The starting design was an 80-residue helical minibinder directed at a PadR family transcriptional regulator.

Target sequence: MVPCPEAMRIGSMVKFYTLCLLKEGPKHGYDLLTQLKVKLDSGISTSQVYPFLASLEKHGYIAVKRTGQRGKKVYRLTAEGQLFVNGFLQRFGDLVHLALEPKLRSCTHCGCKLLEGGVQERMGGRKLTFCCHHCAGSFRKMHH

Starting binder sequence: PPEPEEIMEAARRFAREGAEGLEELLEALRKLAEEYDSPEFQAFISIFIEAAEKVSENDSGREEVVEVIRQFFIIFFMED

Folding the sequences together gives this model.
Amino acid sequence: MVPCPEAMRIGSMVKFYTLCLLKEGPKHGYDLLTQLKVKLDSGISTSQVYPFLASLEKHGYIAVKRTGQRGKKVYRLTAEGQLFVNGFLQRFGDLVHLALEPKLRSCTHCGCKLLEGGVQERMGGRKLTFCCHHCAGSFRKMHH
Amino acid sequence: PPEPEEIMEAARRFAREGAEGLEELLEALRKLAEEYDSPEFQAFISIFIEAAEKVSENDSGREEVVEVIRQFFIIFFMED
Repeated sequence: MVPCPEAMRIGSMVKFYTLCLLKEGPKHGYDLLTQLKVKLDSGISTSQVYPFLASLEKHGYIAVKRTGQRGKKVYRLTAEGQLFVNGFLQRFGDLVHLALEPKLRSCTHCGCKLLEGGVQERMGGRKLTFCCHHCAGSFRKMHH
Repeated sequence: PPEPEEIMEAARRFAREGAEGLEELLEALRKLAEEYDSPEFQAFISIFIEAAEKVSENDSGREEVVEVIRQFFIIFFMED
């Protein structure tokens, strides 16, 4: 059955948060479901979660181990899964930072990034950005 | 809506050609976003669009954007 666009939308958010939860450490399936319901504030069902877990296992990103007398499944990232998830989250975080970059300016003296604030001072007919007056003063002493 | 592979082709052309490939990639991403009525999904796509625009003149930046889009599509379209 081909999923409708609404189901695919919900699926992507479930997939993202499932990976985030597994990055925290091993999880039982019920704990995953419970935490996903809290994060997504929606009726998440086993039919949305367990197929994705199966796919992750098939691709080698997680391992499944049964524990205790009751045989409850514990899901954990494999080494390959950790590399994939950590790599994605790091690169995505870098992309978010880049998306904010037009609002980020660099201090001419120290190179720190600032979203708002800082000072602009005219030196040699140019307007230069600094994170604070101390950096502007230091730059002036060193370069003028 | 464009298939993930079509978007990845546009992304790879953008990586090679820079600003000349930018509009093709942006159009494909916008069409993909129209298929999903999810503020969070649309936020992901908006981030890709904003980043692509900012790195259109930067070879390494374009490669980074393409790689994140690729990884996002692996996650989003992963099948059991």

The binder lay with its third and fourth helices against a largely hydrophobic surface. Binder F44, I47, F48, A51 and V68 gathered around target F92 and L95, while binder I75 met target L19, F84 and F88. Toward the edges, binder K54 hydrogen-bonded to the target backbone and binder E64 formed a salt bridge with target R91.

All structures were computer models, and their effects on binding were predicted rather than measured. Each mutant was made from the best binder so far, called the parent.

## Mutant F76→Y

Predicted binding after F76→Y moved neither up nor down, and the parent was retained. At the end of helix 4, F76 had touched target S12 and made a backbone hydrogen bond to target K15. Tyrosine only rested against K15, and its hydroxyl found no steady partner.

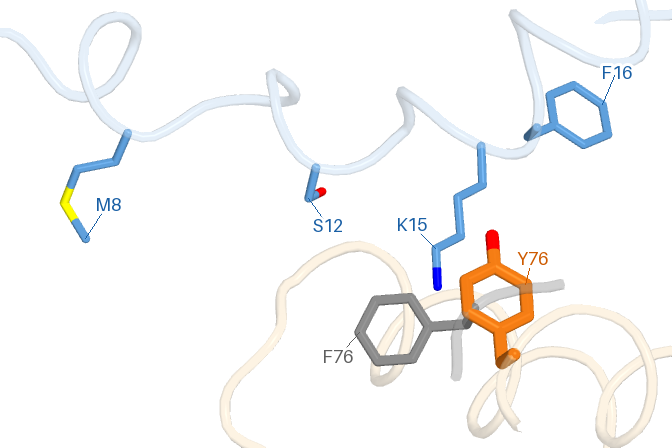
F76→Y near target S12, K15 and F16, with the old side chain gray, the new one orange and target residues blue. The close-ups each come from a single predicted structure, whose polar contacts are dashed; the text counts only contacts that most of the models share.

## Mutant F41→L, E67→Y

The F41→L, E67→Y form was predicted to grip the target less tightly and was set aside. F41 in helix 3 had only grazed target M13, and leucine made no lasting contact. Y67 lay against target R91 as glutamate had, but removing a negative charge beside that arginine may have contributed to the loss.

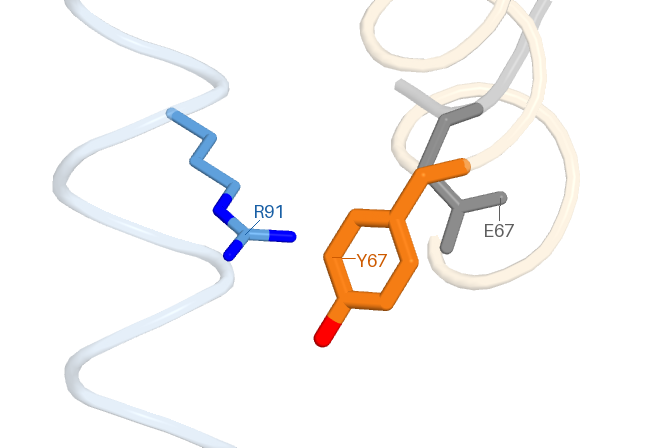
E67→Y beside target R91.

## Mutant I47→L, Q71→F

Carrying I47→L and Q71→F, the binder was predicted to be weaker than the parent, which stayed. L47 added target A99 to its hydrophobic neighbours, and F71 spread from target F88 to F84, G87 and R91. However, binder F48 lost target F92 and binder E50 lost A99, suggesting that the new shapes disturbed the surrounding fit.

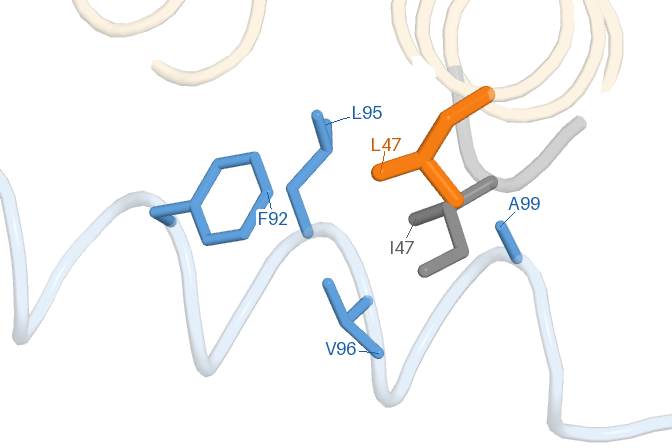
I47→L among target F92, L95, V96 and A99.

## Mutant F76→Q

For F76→Q, the computed result was a gain in binding, and this mutant became the parent. Glutamine preserved both the contact with target S12 and the backbone bond to target K15, and added a hydrogen bond to S12. An amide probably suited the serine better than a phenyl ring, which offers no conventional hydrogen-bonding group.

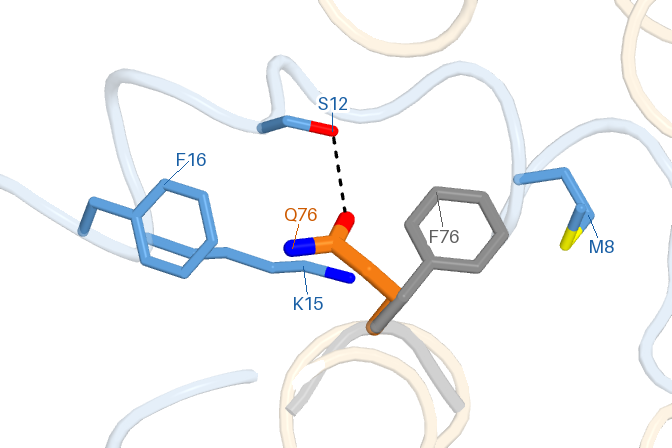
F76→Q near target S12, K15 and F16.

## Mutant E79→M

Modelled binding after E79→M stayed level, so the parent was kept. In the C-terminal tail, E79 had brushed target S55, K58 and H59, whereas methionine found no stable partner. The pose shifted, bringing binder F44, V68 and F72 against target F88 while binder M78 left target L56 and Y61, changes that may have cancelled.

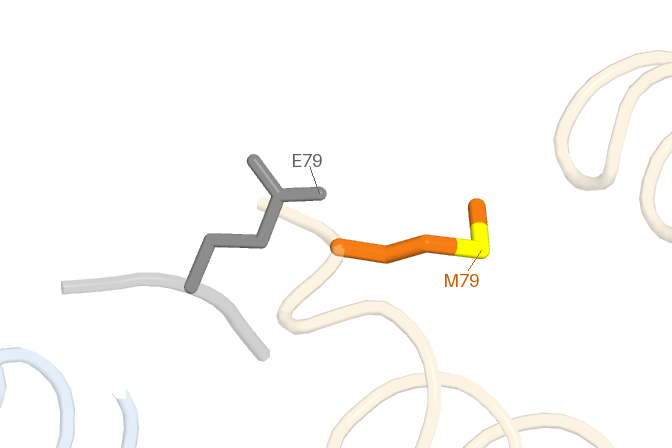
E79→M with the old binder laid onto the new pose, where no target residue is close enough to be drawn.

## Mutant Q71→E, E79→D

The Q71→E, E79→D form was predicted to hold the target more tightly and replaced the parent. In helix 4, E71 stayed against target F84 and F88 and took over the salt bridge to target R91 from binder E64. D79 turned a glancing tail position into a salt bridge with target K15. Both acids thus found complementary charges, although their contributions could not be separated.

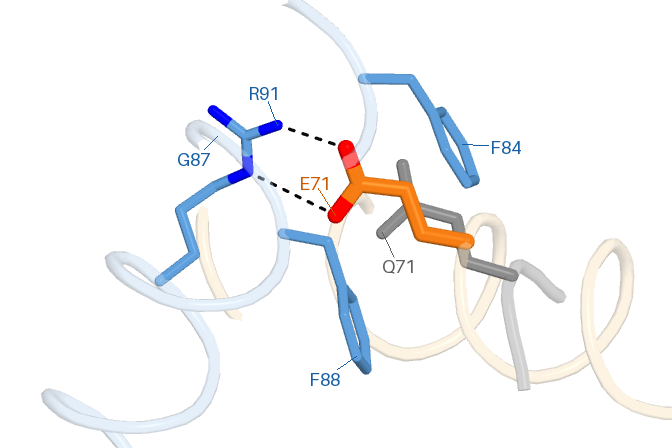
Q71→E among target F84, G87, F88 and R91.

## Mutant K54→S, E71→Q

With K54→S and E71→Q, the binder was expected to be weaker and was not kept. K54 in helix 3 had hydrogen-bonded to the backbone of target L98 and A99, but the short serine scarcely reached L98. Q71 gave up the salt bridge to target R91, which returned to binder E64. Either loss could have mattered.

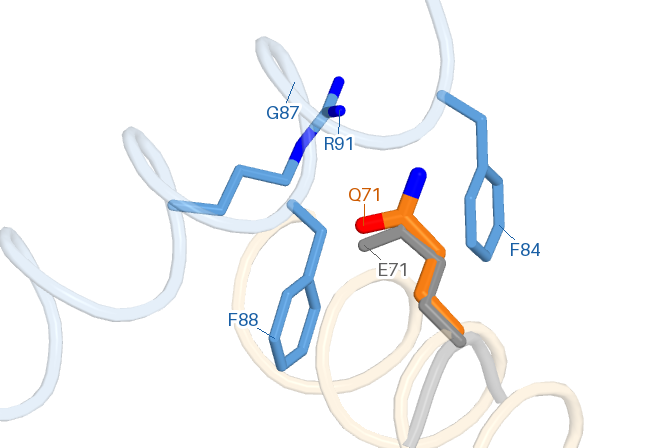
E71→Q among target F84, G87, F88 and R91.

## Mutant V68→Q

Calculation gave V68→Q a large loss in binding, and the parent stood. Valine had sat in the middle of helix 4, among target F88, R91, F92 and L95. Glutamine lost F88, and binder I47 and E64 also shed contacts. A longer, polar side chain probably fitted poorly in this greasy recess.

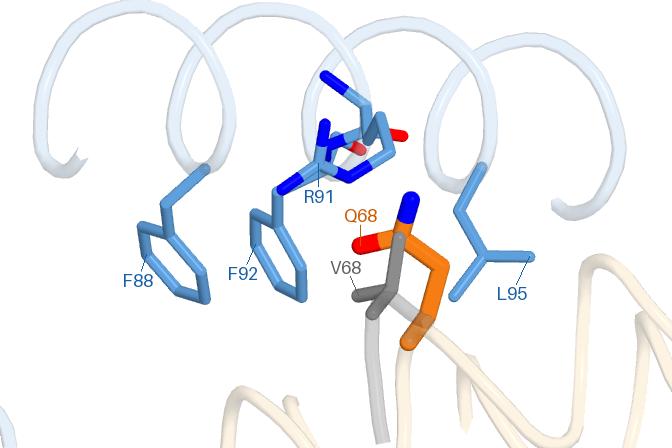
V68→Q among target F88, R91, F92 and L95.

## Mutant D59→P

After D59→P, predicted binding was essentially unchanged, as was the choice of parent. Neither residue steadily touched the target. Proline is often tolerated at the start of a helix, as it apparently was here in helix 4.

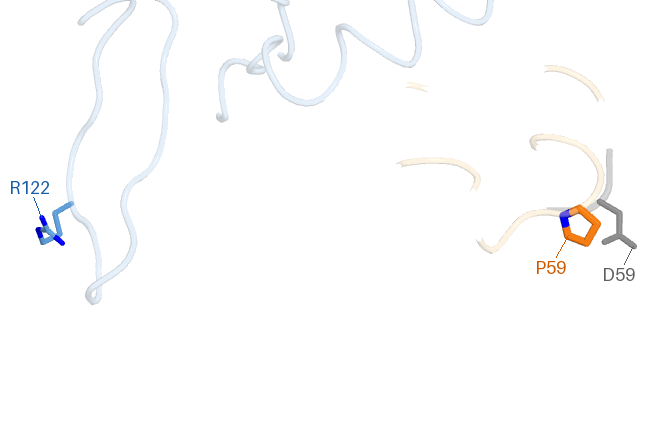
D59→P with target R122.

## Mutant E57→N, Q76→R

The E57→N, Q76→R form gripped less tightly in the model and was dropped. Binder loop residue 57 lost only faint contacts with target R122 and K127. R76 kept the backbone bond to target K15 but abandoned target S12 and brought a positive charge close to the lysine, a plausible source of the loss.

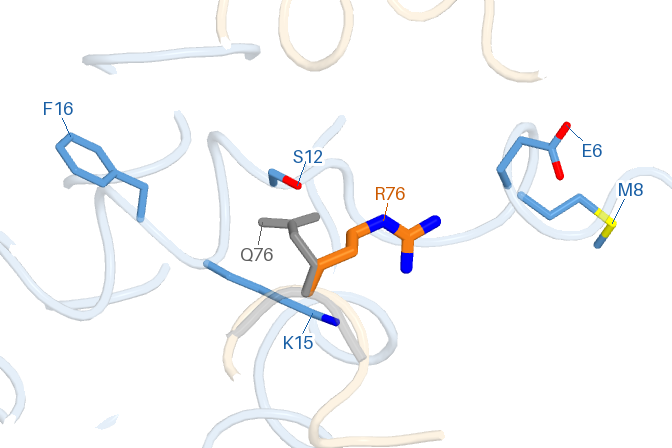
Q76→R near target S12, K15 and F16.

## Mutant A51→E

Carrying A51→E, the binder was predicted to be far weaker and was discarded. The alanine methyl in helix 3 had rested on target L95. The mutant could not be placed reliably, so its contacts were unknown, but a larger, charged group would probably be hard to bury against that leucine.

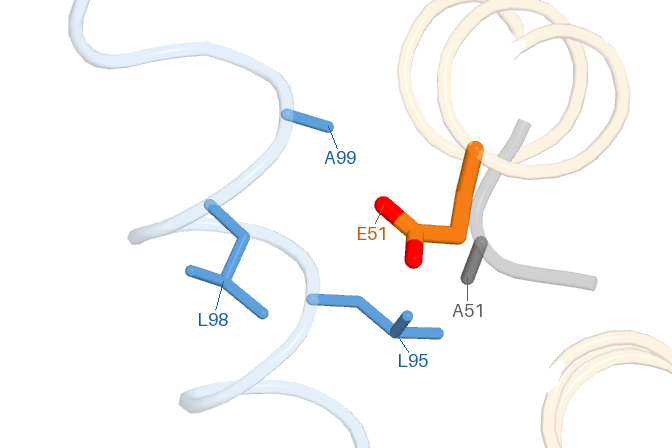
A51→E near target L95, L98 and A99.

## Mutant F72→I, I75→T

For F72→I with I75→T, the computed outcome was a large loss, leaving the parent in place. F72 had only skimmed target F88, whereas I75 had nestled among target L19, F52, F84 and F88. No dependable pose emerged. Putting a smaller, polar residue in that hydrophobic cluster was the likelier cause, though neither mutation was tested alone.

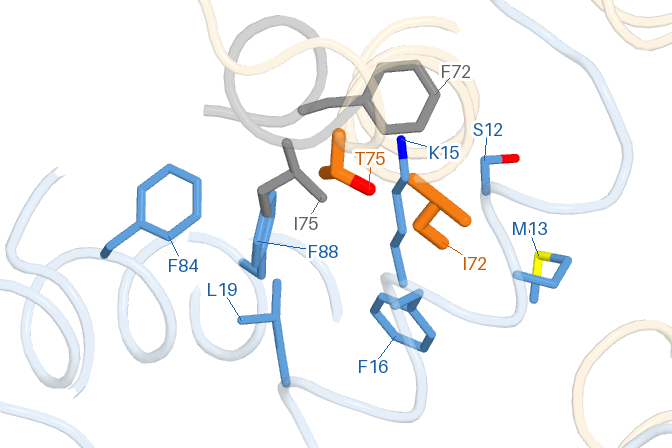
F72→I and I75→T near target F16, L19, F84 and F88.

## Mutant E53→D, K54→E

Predicted binding after E53→D and K54→E fell sharply, and the pair was rejected. Binder residue 53 had no steady contact in either form. E54 touched target P102 but lost the lysine's hydrogen bonds to target L98 and A99. Backbone carbonyls at a helix end favor a positive donor, which probably made glutamate a poor substitute.

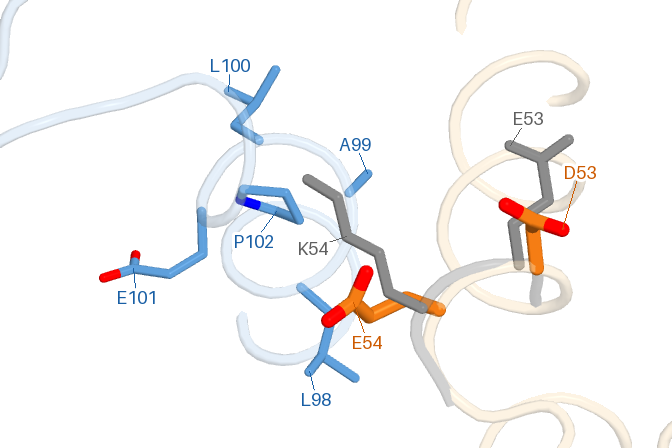
E53→D and K54→E near target L98, A99, E101 and P102.

## Mutant F41→Y, Q76→N

The F41→Y, Q76→N form was expected to bind less tightly, so the parent remained. Y41 traded a light touch on target S12 for contact with target M8. N76 kept the hydrogen bonds to target S12 and K15 but, being shorter than glutamine, no longer lay snugly against S12. That looser fit may have mattered, as may the tyrosine.

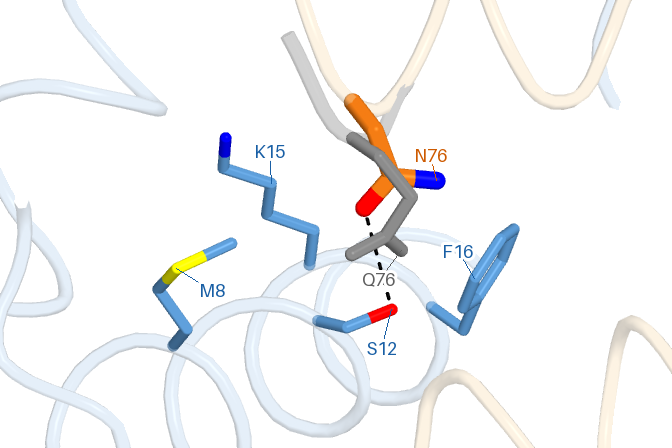
Q76→N near target M8, S12 and K15.

## Mutant V68→T, D80→N

With V68→T and D80→N, the binder was predicted to be stronger and became the parent. Threonine, branched and sized like valine, kept target F88, R91, F92 and L95, and binder F72 settled against F88. The terminal residue 80 made no steady contact before or after. Shape apparently counted for more than strict hydrophobicity at 68, but the contacts did not clearly explain the gain.

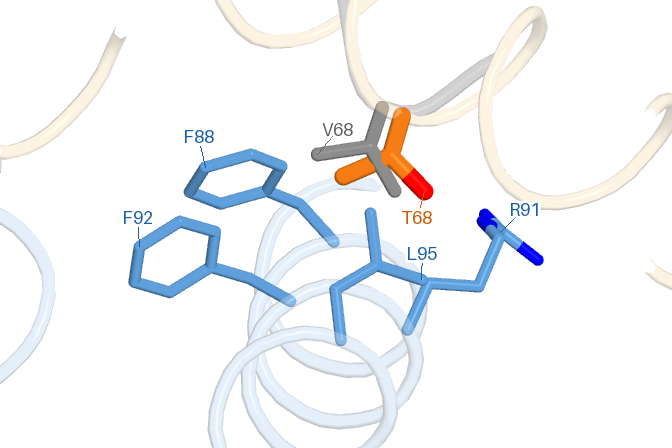
V68→T among target F88, R91, F92 and L95.

## Mutant F44→I, G61→L

The modelled result for F44→I with G61→L was a loss in binding, and the parent was kept. From helix 3, F44 had spanned target S12, M13, F16 and F92. Isoleucine reached only F92, and binder I47 slipped off target F92 and L95. Since binder residue 61 held no steady contact either way, the missing ring was the likelier cause.

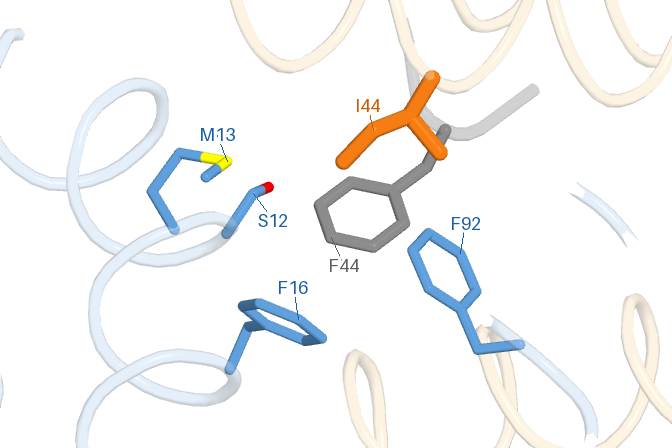
F44→I among target S12, M13, F16 and F92.

## Mutant Q76→K

Per the model, binding after Q76→K dropped steeply, and the mutation was not carried forward. Like arginine, lysine retained the backbone bond to target K15 but lost target S12. Binder F72 and I75 also moved toward target F16, losing target F88 and F52 respectively. Losing the serine while adding positive charge near K15 probably accounted for the decline.

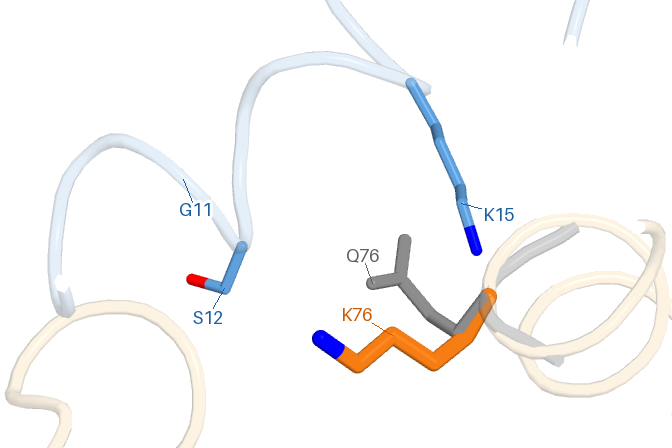
Q76→K near target G11, S12 and K15.

## The resulting design

The best design carried V68→T, Q71→E, F76→Q, E79→D and D80→N. It was predicted to bind far better than the starting design, and its interface was modelled with confidence.

Final binder sequence: PPEPEEIMEAARRFAREGAEGLEELLEALRKLAEEYDSPEFQAFISIFIEAAEKVSENDSGREEVVETIREFFIIQFMDN

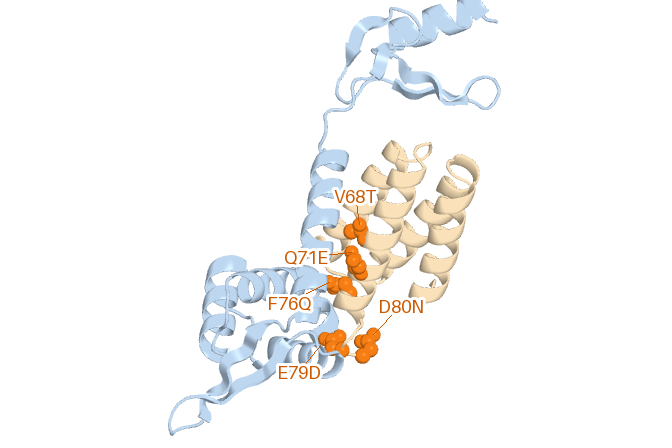
The final complex, with the target pale blue, the binder pale orange and side chains that differ from the start as orange spheres.

## What the target favored

The predictions favored a closely fitted hydrophobic centre over target F16, F88, F92 and L95. On the binder, this meant an aromatic ring at 44, isoleucine and phenylalanine at 47 and 48, a small residue at 51, compact branched valine or threonine at 68, and a hydrophobic side chain at 75.

Around that centre, they favored specific polar partners: binder K54 for the target backbone at L98 and A99, binder Q76 both touching and hydrogen-bonding to target S12, and acids at binder 71 and 79 for target R91 and K15. Support for K54 and the acids, as for F44, I47 and I75, came from paired mutations and was less certain.

The clearest things to avoid were glutamate at binder 51, glutamine at 68 and positive charge at 76. Mutants that removed the lysine at 54 or reduced the hydrophobic bulk at 44 or 75 also fared poorly, and extra contacts alone did not ensure better predicted binding.